The target is the ascorbate-specific IIB component of a PTS system from Entomoplasmatales, and the binder is an antibody Fv, with each chain numbered sequentially from its first residue.

Target sequence: MKFVAVCGQGLGSSLIIEMSIRDILISMGRDDIEVEHTNLNSFNNGDPSIDAVICGIDLADSIDFENKIVLNNLLDKEEIEEKLSEFFKENAM

Starting antibody, heavy and light chains: VH: EVQLVESGGGLVQPGGSLRLSCAASGYNIKFEWTHWVRQAPGKGLEWVARVFPKTGTTSYNQKFKGRFTLSVDNSKNTAYLQMNSLRAEDTAVYYCARGDIFWWGQGTLVTVSS VL: DIQMTQSPSSLSASVGDRVTITCRSSQSITYSNGLALLHWYQQKPGKAPKLLIYTTSYLHSGVPSRFSGSGSGTDFTLTISSLQPEDFATYFCSQLYSDPPTFGQGTKVEIK

The two are predicted to dock like this:
Amino acid sequence: MKFVAVCGQGLGSSLIIEMSIRDILISMGRDDIEVEHTNLNSFNNGDPSIDAVICGIDLADSIDFENKIVLNNLLDKEEIEEKLSEFFKENAM
Amino acid sequence: EVQLVESGGGLVQPGGSLRLSCAASGYNIKFEWTHWVRQAPGKGLEWVARVFPKTGTTSYNQKFKGRFTLSVDNSKNTAYLQMNSLRAEDTAVYYCARGDIFWWGQGTLVTVSS
Amino acid sequence: DIQMTQSPSSLSASVGDRVTITCRSSQSITYSNGLALLHWYQQKPGKAPKLLIYTTSYLHSGVPSRFSGSGSGTDFTLTISSLQPEDFATYFCSQLYSDPPTFGQGTKVEIK
């Protein structure tokens, strides 16, 4: 299972976001979920290995993908955990 | 291939104005930050501003006190730096850069001299 | 603004030498996950800066493995394990943690 963080930041900032999401998933007992990062220019919405996209409000309407986890702040660990928990409940995960 | 090409530099008198262009190719500027960084002759690097073209969101170095303005033309894949009320201290090579200031253009020289 | 102070301002070295350049920030630039948006650049005369290391320790594509970065909190280091003729240049660090992004004053590496 793979989640992809899509943001408009450069590679260094996206790595910060990816590592934060990975740490939260591990703390939630979901170390089975791979986390990657990309920007929208590189995002492949046709990749069948992608189960969900994590993005900010500013990019959400530009991302052509159904399972989107939309955040106000990609560095807010409490928000990330809340939105991931909601996603898991809604999708019986 | 990713390329950024600055243009519009030149000689201008103090108090004058100049608009620099950053023409990008190999990616869509709409979805990434574009930064401007300058370097006075023989000096270090100084961040000027950034823009996120999709939203028009900008951030400026307060040192320049609103004299510089960013704009974009997404149809031309180009960002602009409008510089007003230029001073001798603004003499520098101006670079544009993509993302977290990873990929740099070649720079364009701005000379402010009477 | 976060000030970035490099040490030394210049150095002379021979081919094959191990070179260490330090960068100190005026306050912590490390996120809670332990990562810092601290980048290292190389600049040769008349050329644009070129990225070497991003996020403290990650080697940019195409950069030789003799370059490495480390550090945390306020103290960061660029190391060249065996200096080569093409490494004579000026090196800058930068932080992108807090606006405005700021750069160190540079370290000039010269041939002895």

Every structure and every outcome described here was computed by predictive models; nothing was measured at the bench.

The first round paired two substitutions, heavy Asp100Leu in CDR-H3 and light Tyr54Ala in the framework. The pair underperformed the starting design in silico by a wide margin, so the baseline stayed as it was. Heavy Asp100 had used its side chain to hydrogen-bond with the backbone of target Gly10, Gly12 and Ser13, and with the Ser13 side chain as well. Light Tyr54 had rested against target Leu11. The model could not settle on a reliable placement for the variant, so there are no new contacts to compare. Leucine cannot form the hydrogen bonds that aspartate's side chain did, which probably hurt, but the loss of the tyrosine ring came at the same time and the two effects cannot be separated.

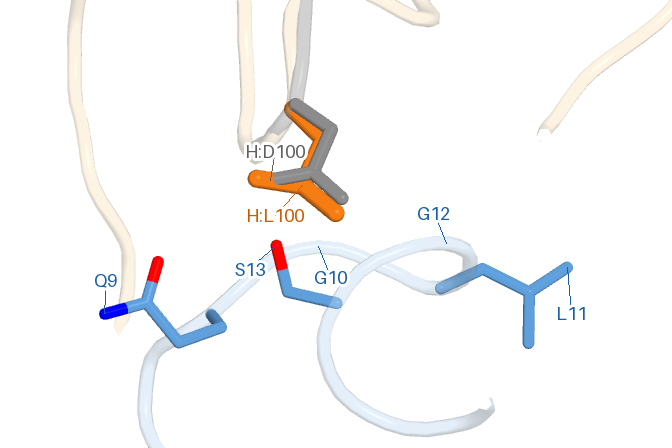
Heavy Asp100Leu, with the old side chain in gray, the new one in orange and target residues Gln9, Gly10, Leu11, Gly12 and Ser13 in blue; the variant is laid onto the earlier design's pose. The close-ups each come from a single predicted structure, whose polar contacts are dashed; the text counts only contacts that most of the models share.

Heavy Glu32Tyr, in CDR-H1, came next. It was expected to reduce affinity severely, and the baseline did not change. Glu32 had hydrogen-bonded to target Asn39 and Asn41, two polar residues that suit a charged, polar partner. With tyrosine there, the predicted complex lost its definition and no dependable contacts could be read from it. A likely reason is the loss of the acidic group: tyrosine can still form a hydrogen bond, but it carries no negative charge and is much bulkier.

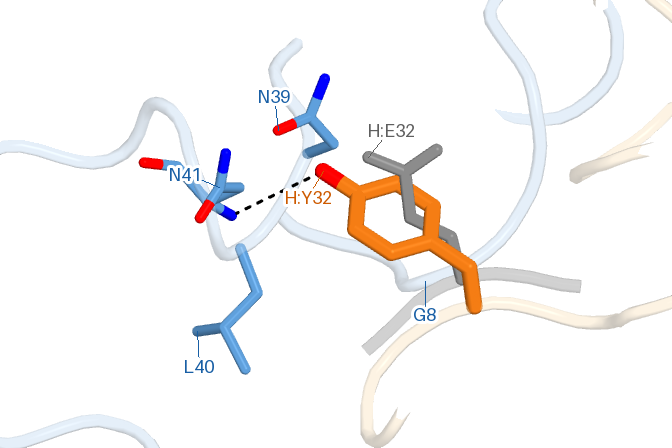
Heavy Glu32Tyr beside target residues Gly8, Asn39, Leu40 and Asn41.

The following round tested heavy Tyr27Lys, also in CDR-H1. This substitution underperformed by a large margin in silico, and the baseline was kept. The size of the drop is surprising, because Tyr27 had only grazed target Asn41. The lysine version gave no trustworthy arrangement at the interface. Lysine replaces an aromatic ring with a flexible, positively charged chain, but the recorded contacts do not explain why that should cost so much.

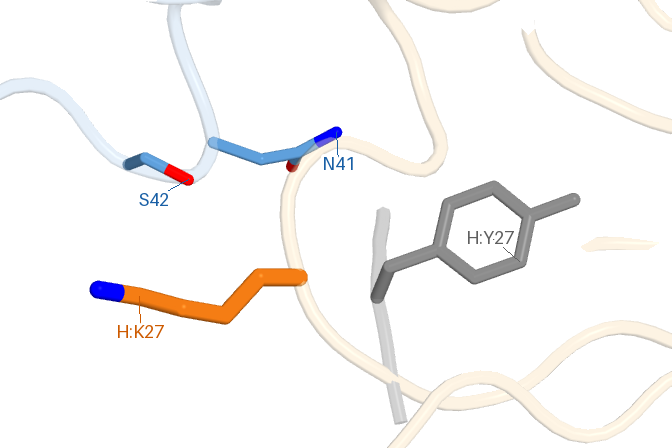
Heavy Tyr27Lys near target residues Asn41 and Ser42, with the variant laid onto the earlier design's pose.

Two neighbors in CDR-H3 then changed together: heavy Gly99Arg and heavy Asp100Val. The double variant was predicted to bind far more weakly than the baseline, which remained in place. Gly99 had made only slight contact with target Gly10, while Asp100 supplied the hydrogen bonds to the glycine-rich loop and Ser13 described earlier. Again, the model offered no pose worth interpreting. Valine, like leucine, lacks a polar side chain to replace those bonds. Arginine also put a large, charged group where there had been no side chain at all, so the blame cannot be assigned to either change alone.

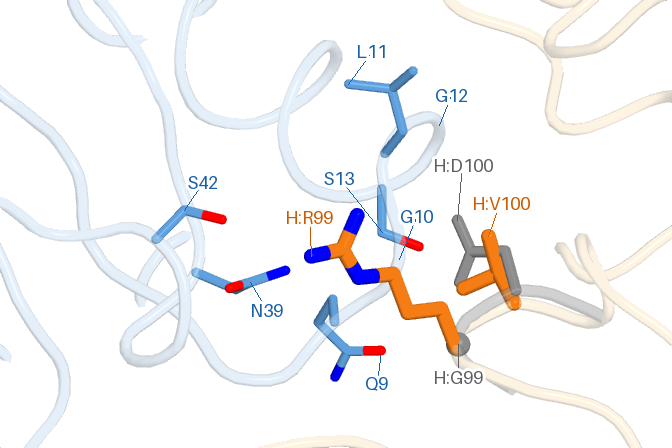
Heavy Gly99Arg and Asp100Val near target residues Gln9, Gly10, Leu11, Gly12, Ser13, Asn39 and Ser42, with the variant laid onto the earlier design's pose.

Heavy Phe102Glu, further along CDR-H3, outperformed the baseline in silico and became the new one. Phe102 had made a greasy contact with target Leu11. Glu102 kept contact with Leu11, also touched Gly10, and used its side chain to hydrogen-bond with the backbone of Leu11 and Gly12. The gain probably reflects those bonds, since a carboxylate can pair with exposed backbone in a way that a phenylalanine ring cannot. Nearby, heavy Trp33 gained a hydrogen bond to Gln9, and Asp100 traded its side-chain bond to the Gly10 backbone for a backbone-to-backbone bond with Gln9. Light Leu35 lost its contact with Leu15.

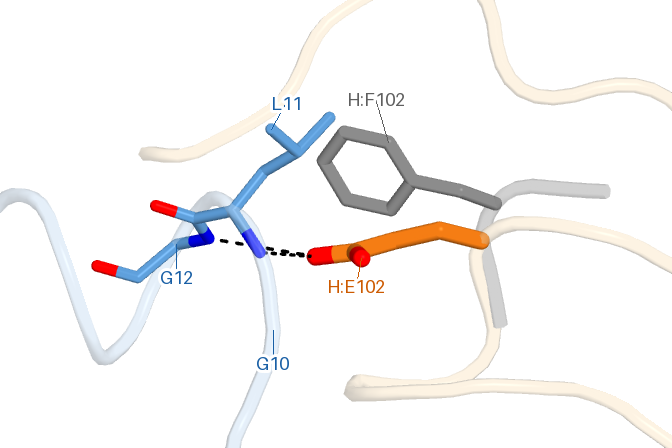
Heavy Phe102Glu with target residues Gly10, Leu11 and Gly12.

With Glu102 in place, the next substitution was heavy Asn28Ser in CDR-H1. It made essentially no difference to predicted affinity, and the baseline was retained. Asn28 reached target Asn41 through its own backbone, and Ser28 did exactly the same. That probably explains the flat result: the side chain changed, but the recorded bond did not depend on it. Heavy Phe31 also picked up a contact with Leu59, with no visible benefit.

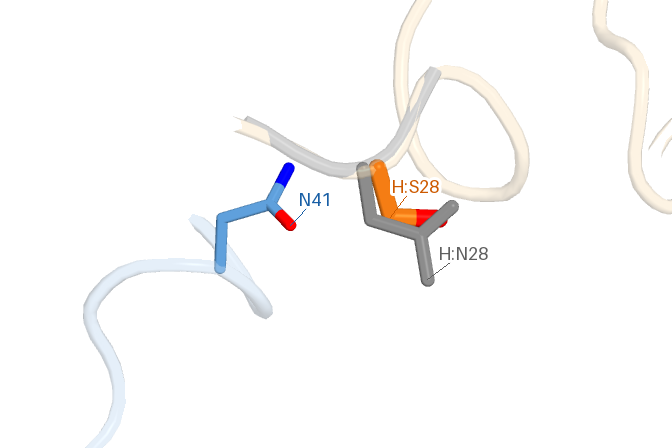
Heavy Asn28Ser beside target residue Asn41.

Heavy Phe31Tyr, in the same loop, performed on a par with the baseline, so it was not carried forward. Phe31 lay against target Leu40. Tyr31 held that contact and added one with Ser62. Both side chains are aromatic, which may be why the exchange was neutral; the extra touch on a small polar residue brought no predicted gain.

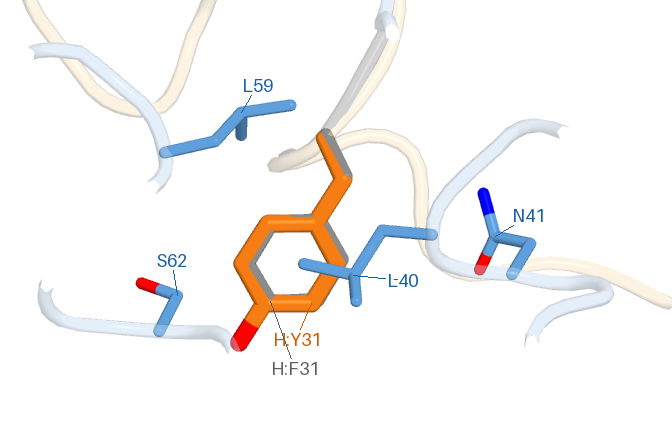
Heavy Phe31Tyr with target residues Leu40, Asn41, Leu59 and Ser62.

Attention then moved to CDR-L1 with light Ser32Trp. This substitution was expected to enhance affinity, and it was carried forward as part of the new baseline. Ser32 had made only passing contact with target Lys77. Trp32 covered Ser20, Asp23, Ile24 and Lys77, and its side chain hydrogen-bonded to the backbone of Leu75. The likely benefit is size: a broad aromatic group filled a place that serine was too small to use. The improvement came even though light Asn33 lost its hydrogen bond to the Ile16 backbone, while light Tyr54 gained contact with Leu15.

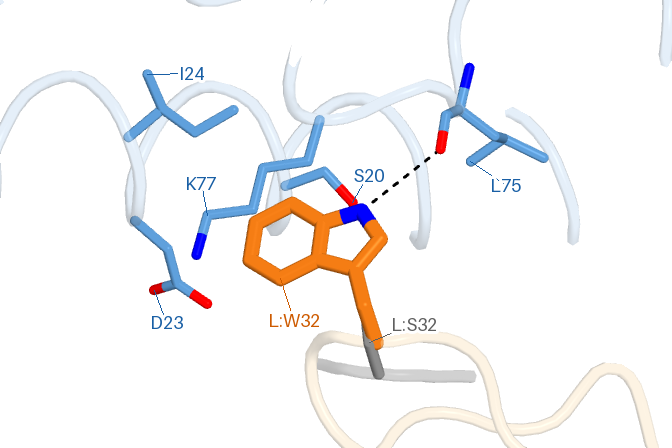
Light Ser32Trp among target residues Ser20, Asp23, Ile24, Leu75 and Lys77.

Heavy Phe31Tyr was then tried again, now alongside Trp32. The prediction once more showed no meaningful change, and phenylalanine stayed. In this setting Phe31 touched both Leu40 and Leu59 on the target, and Tyr31 touched the same two. With one aromatic ring standing in for another over the same leucines, a neutral outcome is unsurprising.

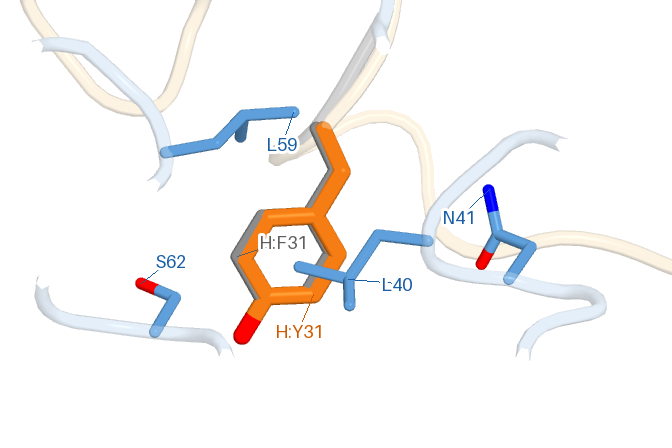
Heavy Phe31Tyr in the Trp32 background, with target residues Leu40, Asn41, Leu59 and Ser62.

Light Tyr58Glu, in CDR-L2, scarcely moved the predicted affinity either, and the baseline held. Tyr58 sat against target Leu15, and Glu58 still did so, although light Tyr54 lost its own contact with that leucine. An acidic residue is not an obvious partner for leucine, so the tolerance suggests that this edge of the interface contributed little in the model.

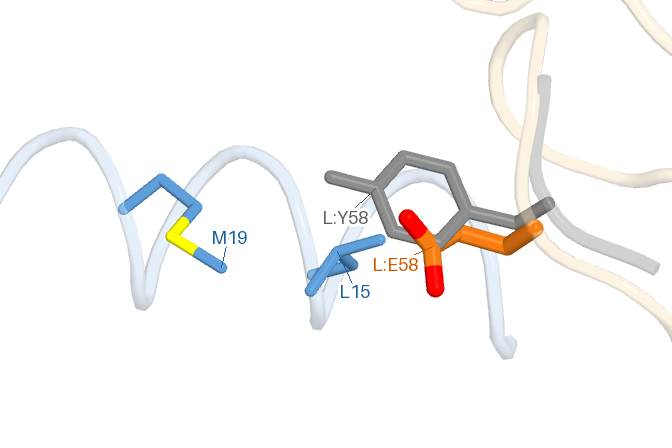
Light Tyr58Glu near target residues Leu15 and Met19.

The next round combined light Leu35Gln in CDR-L1 with light Pro101Gly in CDR-L3. Together they outperformed the baseline in silico, and both were carried forward. Leu35 had lain against target Ile16 and Met19, and Gln35 kept both contacts. Position 101 had no steady contact with the target before or after. Elsewhere, light Asn33 regained its side-chain hydrogen bond to the Ile16 backbone, which may have helped. The contacts do not show which substitution mattered, and the pair was never split.

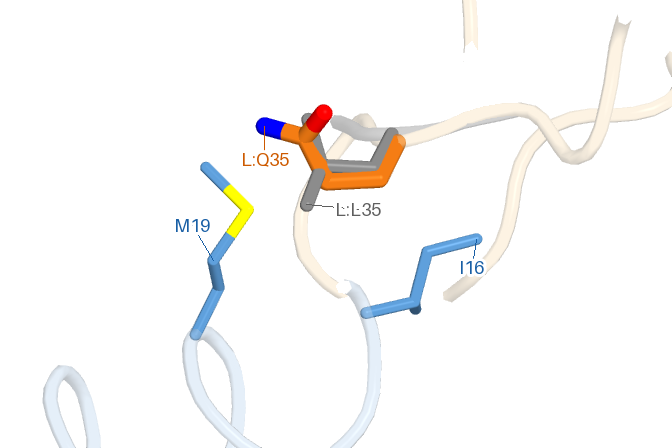
Light Leu35Gln beside target residues Ile16 and Met19.

Back in CDR-H1, heavy Trp33Tyr left the predicted affinity about where it was, so the baseline kept its tryptophan. Trp33 shared a backbone-to-backbone hydrogen bond with target Gly8, and it both packed against Gln9 and hydrogen-bonded to it. Tyr33 preserved the Gly8 bond and the packing but gave up the hydrogen bond to Gln9. Since an aromatic ring remained in place, the missing bond was probably worth little here.

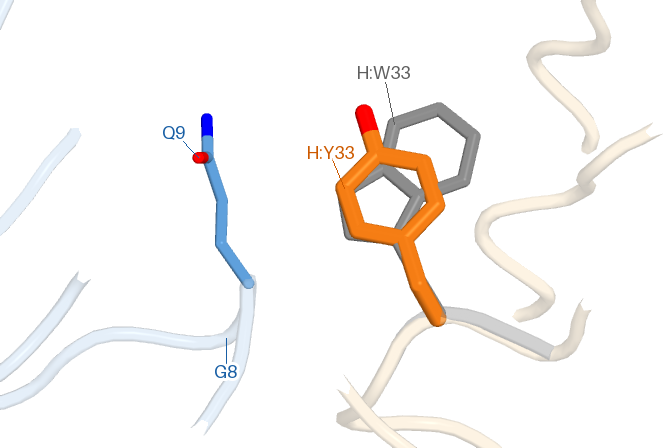
Heavy Trp33Tyr with target residues Gly8 and Gln9.

Heavy Phe31Tyr appeared a third time, now with Gln35 and Gly101 present. It again matched the baseline without surpassing it, and was set aside. Tyr31 kept the contacts with Leu40 and Leu59 and added Ser62, while light Asn33 lost its bond to the Ile16 backbone. As before, the aromatic character that the two residues share is the simplest explanation.

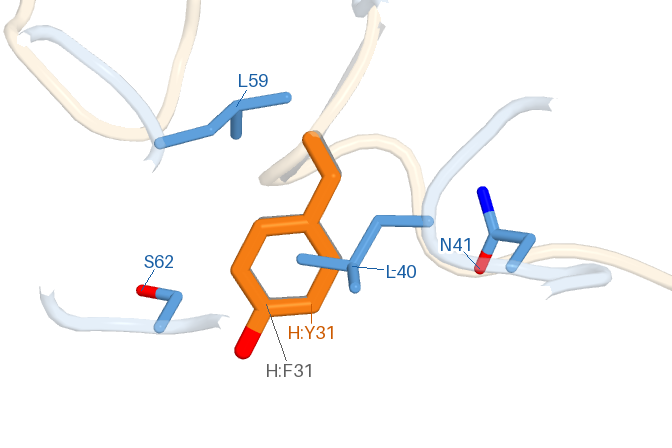
Heavy Phe31Tyr in the Gln35 and Gly101 background, with target residues Leu40, Asn41, Leu59 and Ser62.

Heavy Glu32Asn revisited the acidic position in CDR-H1. It underperformed in silico, clearly though less drastically than tyrosine had, and the baseline was unchanged. Glu32 packed against target Asn39 and hydrogen-bonded to Asn41; Asn32 hydrogen-bonded to Asn39 instead. Asparagine is polar but uncharged and shorter, so the missing negative charge is a plausible cause shared with the tyrosine variant. Light Asn33 also lost its bond to the Ile16 backbone, but the same loss had accompanied a neutral result one round earlier.

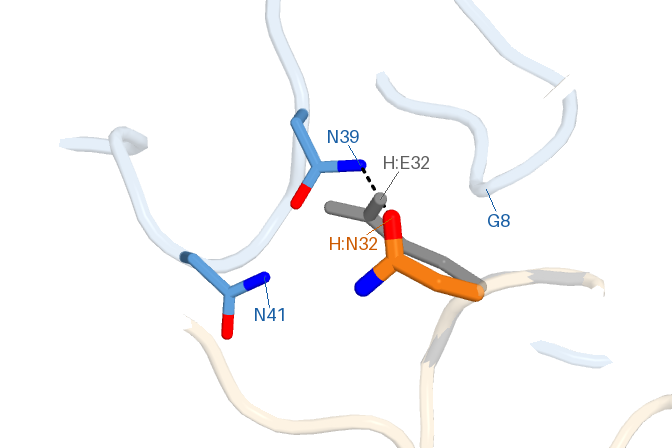
Heavy Glu32Asn beside target residues Gly8, Asn39 and Asn41.

Heavy Gly99His and Asp100Gly were then introduced together. The pair was expected to reduce affinity greatly, and neither was kept. His99 gained contacts with target Gly10 and Asn39 and a side-chain hydrogen bond to the Gly10 backbone. Gly100 retained the backbone-to-backbone bond with Gln9 but lost Asp100's hydrogen bonds to Ser13 and its contact with Gly10. Heavy Phe52 also came away from Gly8, and light Thr55 lost its bond to the Gly12 backbone. The new histidine contacts evidently did not compensate, and the missing aspartate side chain is a likely factor, though not an isolated one.

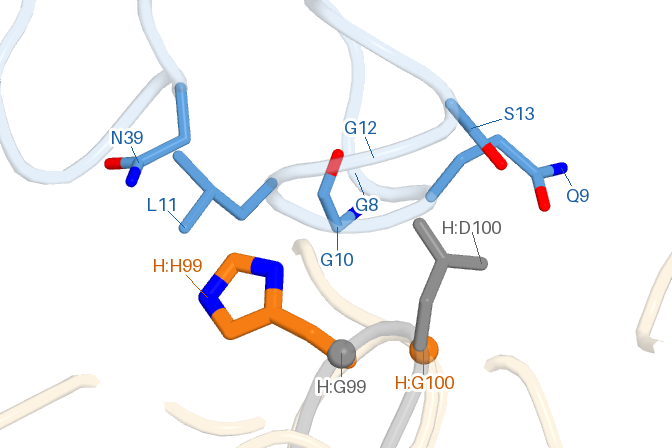
Heavy Gly99His and Asp100Gly with target residues Gly8, Gln9, Gly10, Leu11, Gly12, Ser13 and Asn39.

The best design overall was therefore the one carrying heavy Phe102Glu with light Ser32Trp, Leu35Gln and Pro101Gly, predicted to bind far better than the starting antibody.

Final antibody, heavy and light chains: VH: EVQLVESGGGLVQPGGSLRLSCAASGYNIKFEWTHWVRQAPGKGLEWVARVFPKTGTTSYNQKFKGRFTLSVDNSKNTAYLQMNSLRAEDTAVYYCARGDIEWWGQGTLVTVSS VL: DIQMTQSPSSLSASVGDRVTITCRSSQSITYWNGQALLHWYQQKPGKAPKLLIYTTSYLHSGVPSRFSGSGSGTDFTLTISSLQPEDFATYFCSQLYSDPGTFGQGTKVEIK

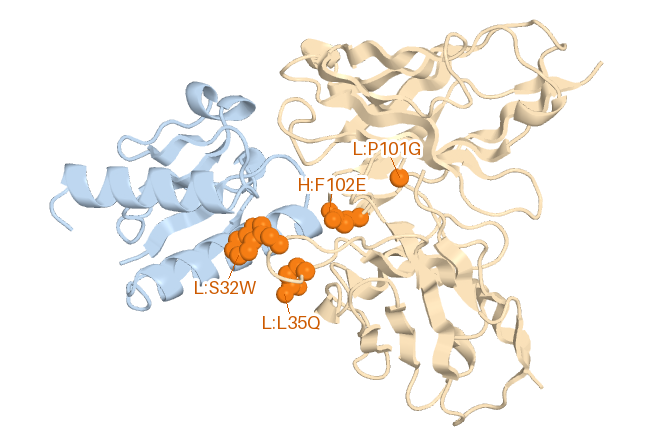
The whole final complex, with the target in pale blue, the antibody in pale orange and the side chains that differ from the start shown as orange spheres.

The predictions favor a binder that meets this target's glycine-rich loop, Gly8 to Gly12, and neighboring Ser13 with acidic side chains from CDR-H3. Glutamate at heavy 102 improved on phenylalanine there. Aspartate at heavy 100 looks worth keeping, since leucine, valine and glycine all accompanied large losses, though always with a second substitution. For the same reason, bulk at heavy 99 is suspect but unproven. In CDR-H1, heavy 32 favors glutamate near Asn39 and Asn41; neither tyrosine nor asparagine was an adequate replacement. Heavy Tyr27 is also best left alone, at least in preference to lysine, even though its contacts do not say why.

On the light chain, position 32 favors a large aromatic residue that can spread over Ser20, Ile24 and Lys77. Glutamine at light 35 and glycine at light 101 are favored only as a pair. Other positions allow more freedom: heavy 31 accepted either phenylalanine or tyrosine against Leu40, heavy 33 accepted tryptophan or tyrosine by Gln9, heavy 28 tolerated serine, and light 58 tolerated glutamate. Heavy Lys54, which forms a salt bridge with Asp61 in the final model, was never varied; its opposite charge suits that aspartate, but its importance remains untested.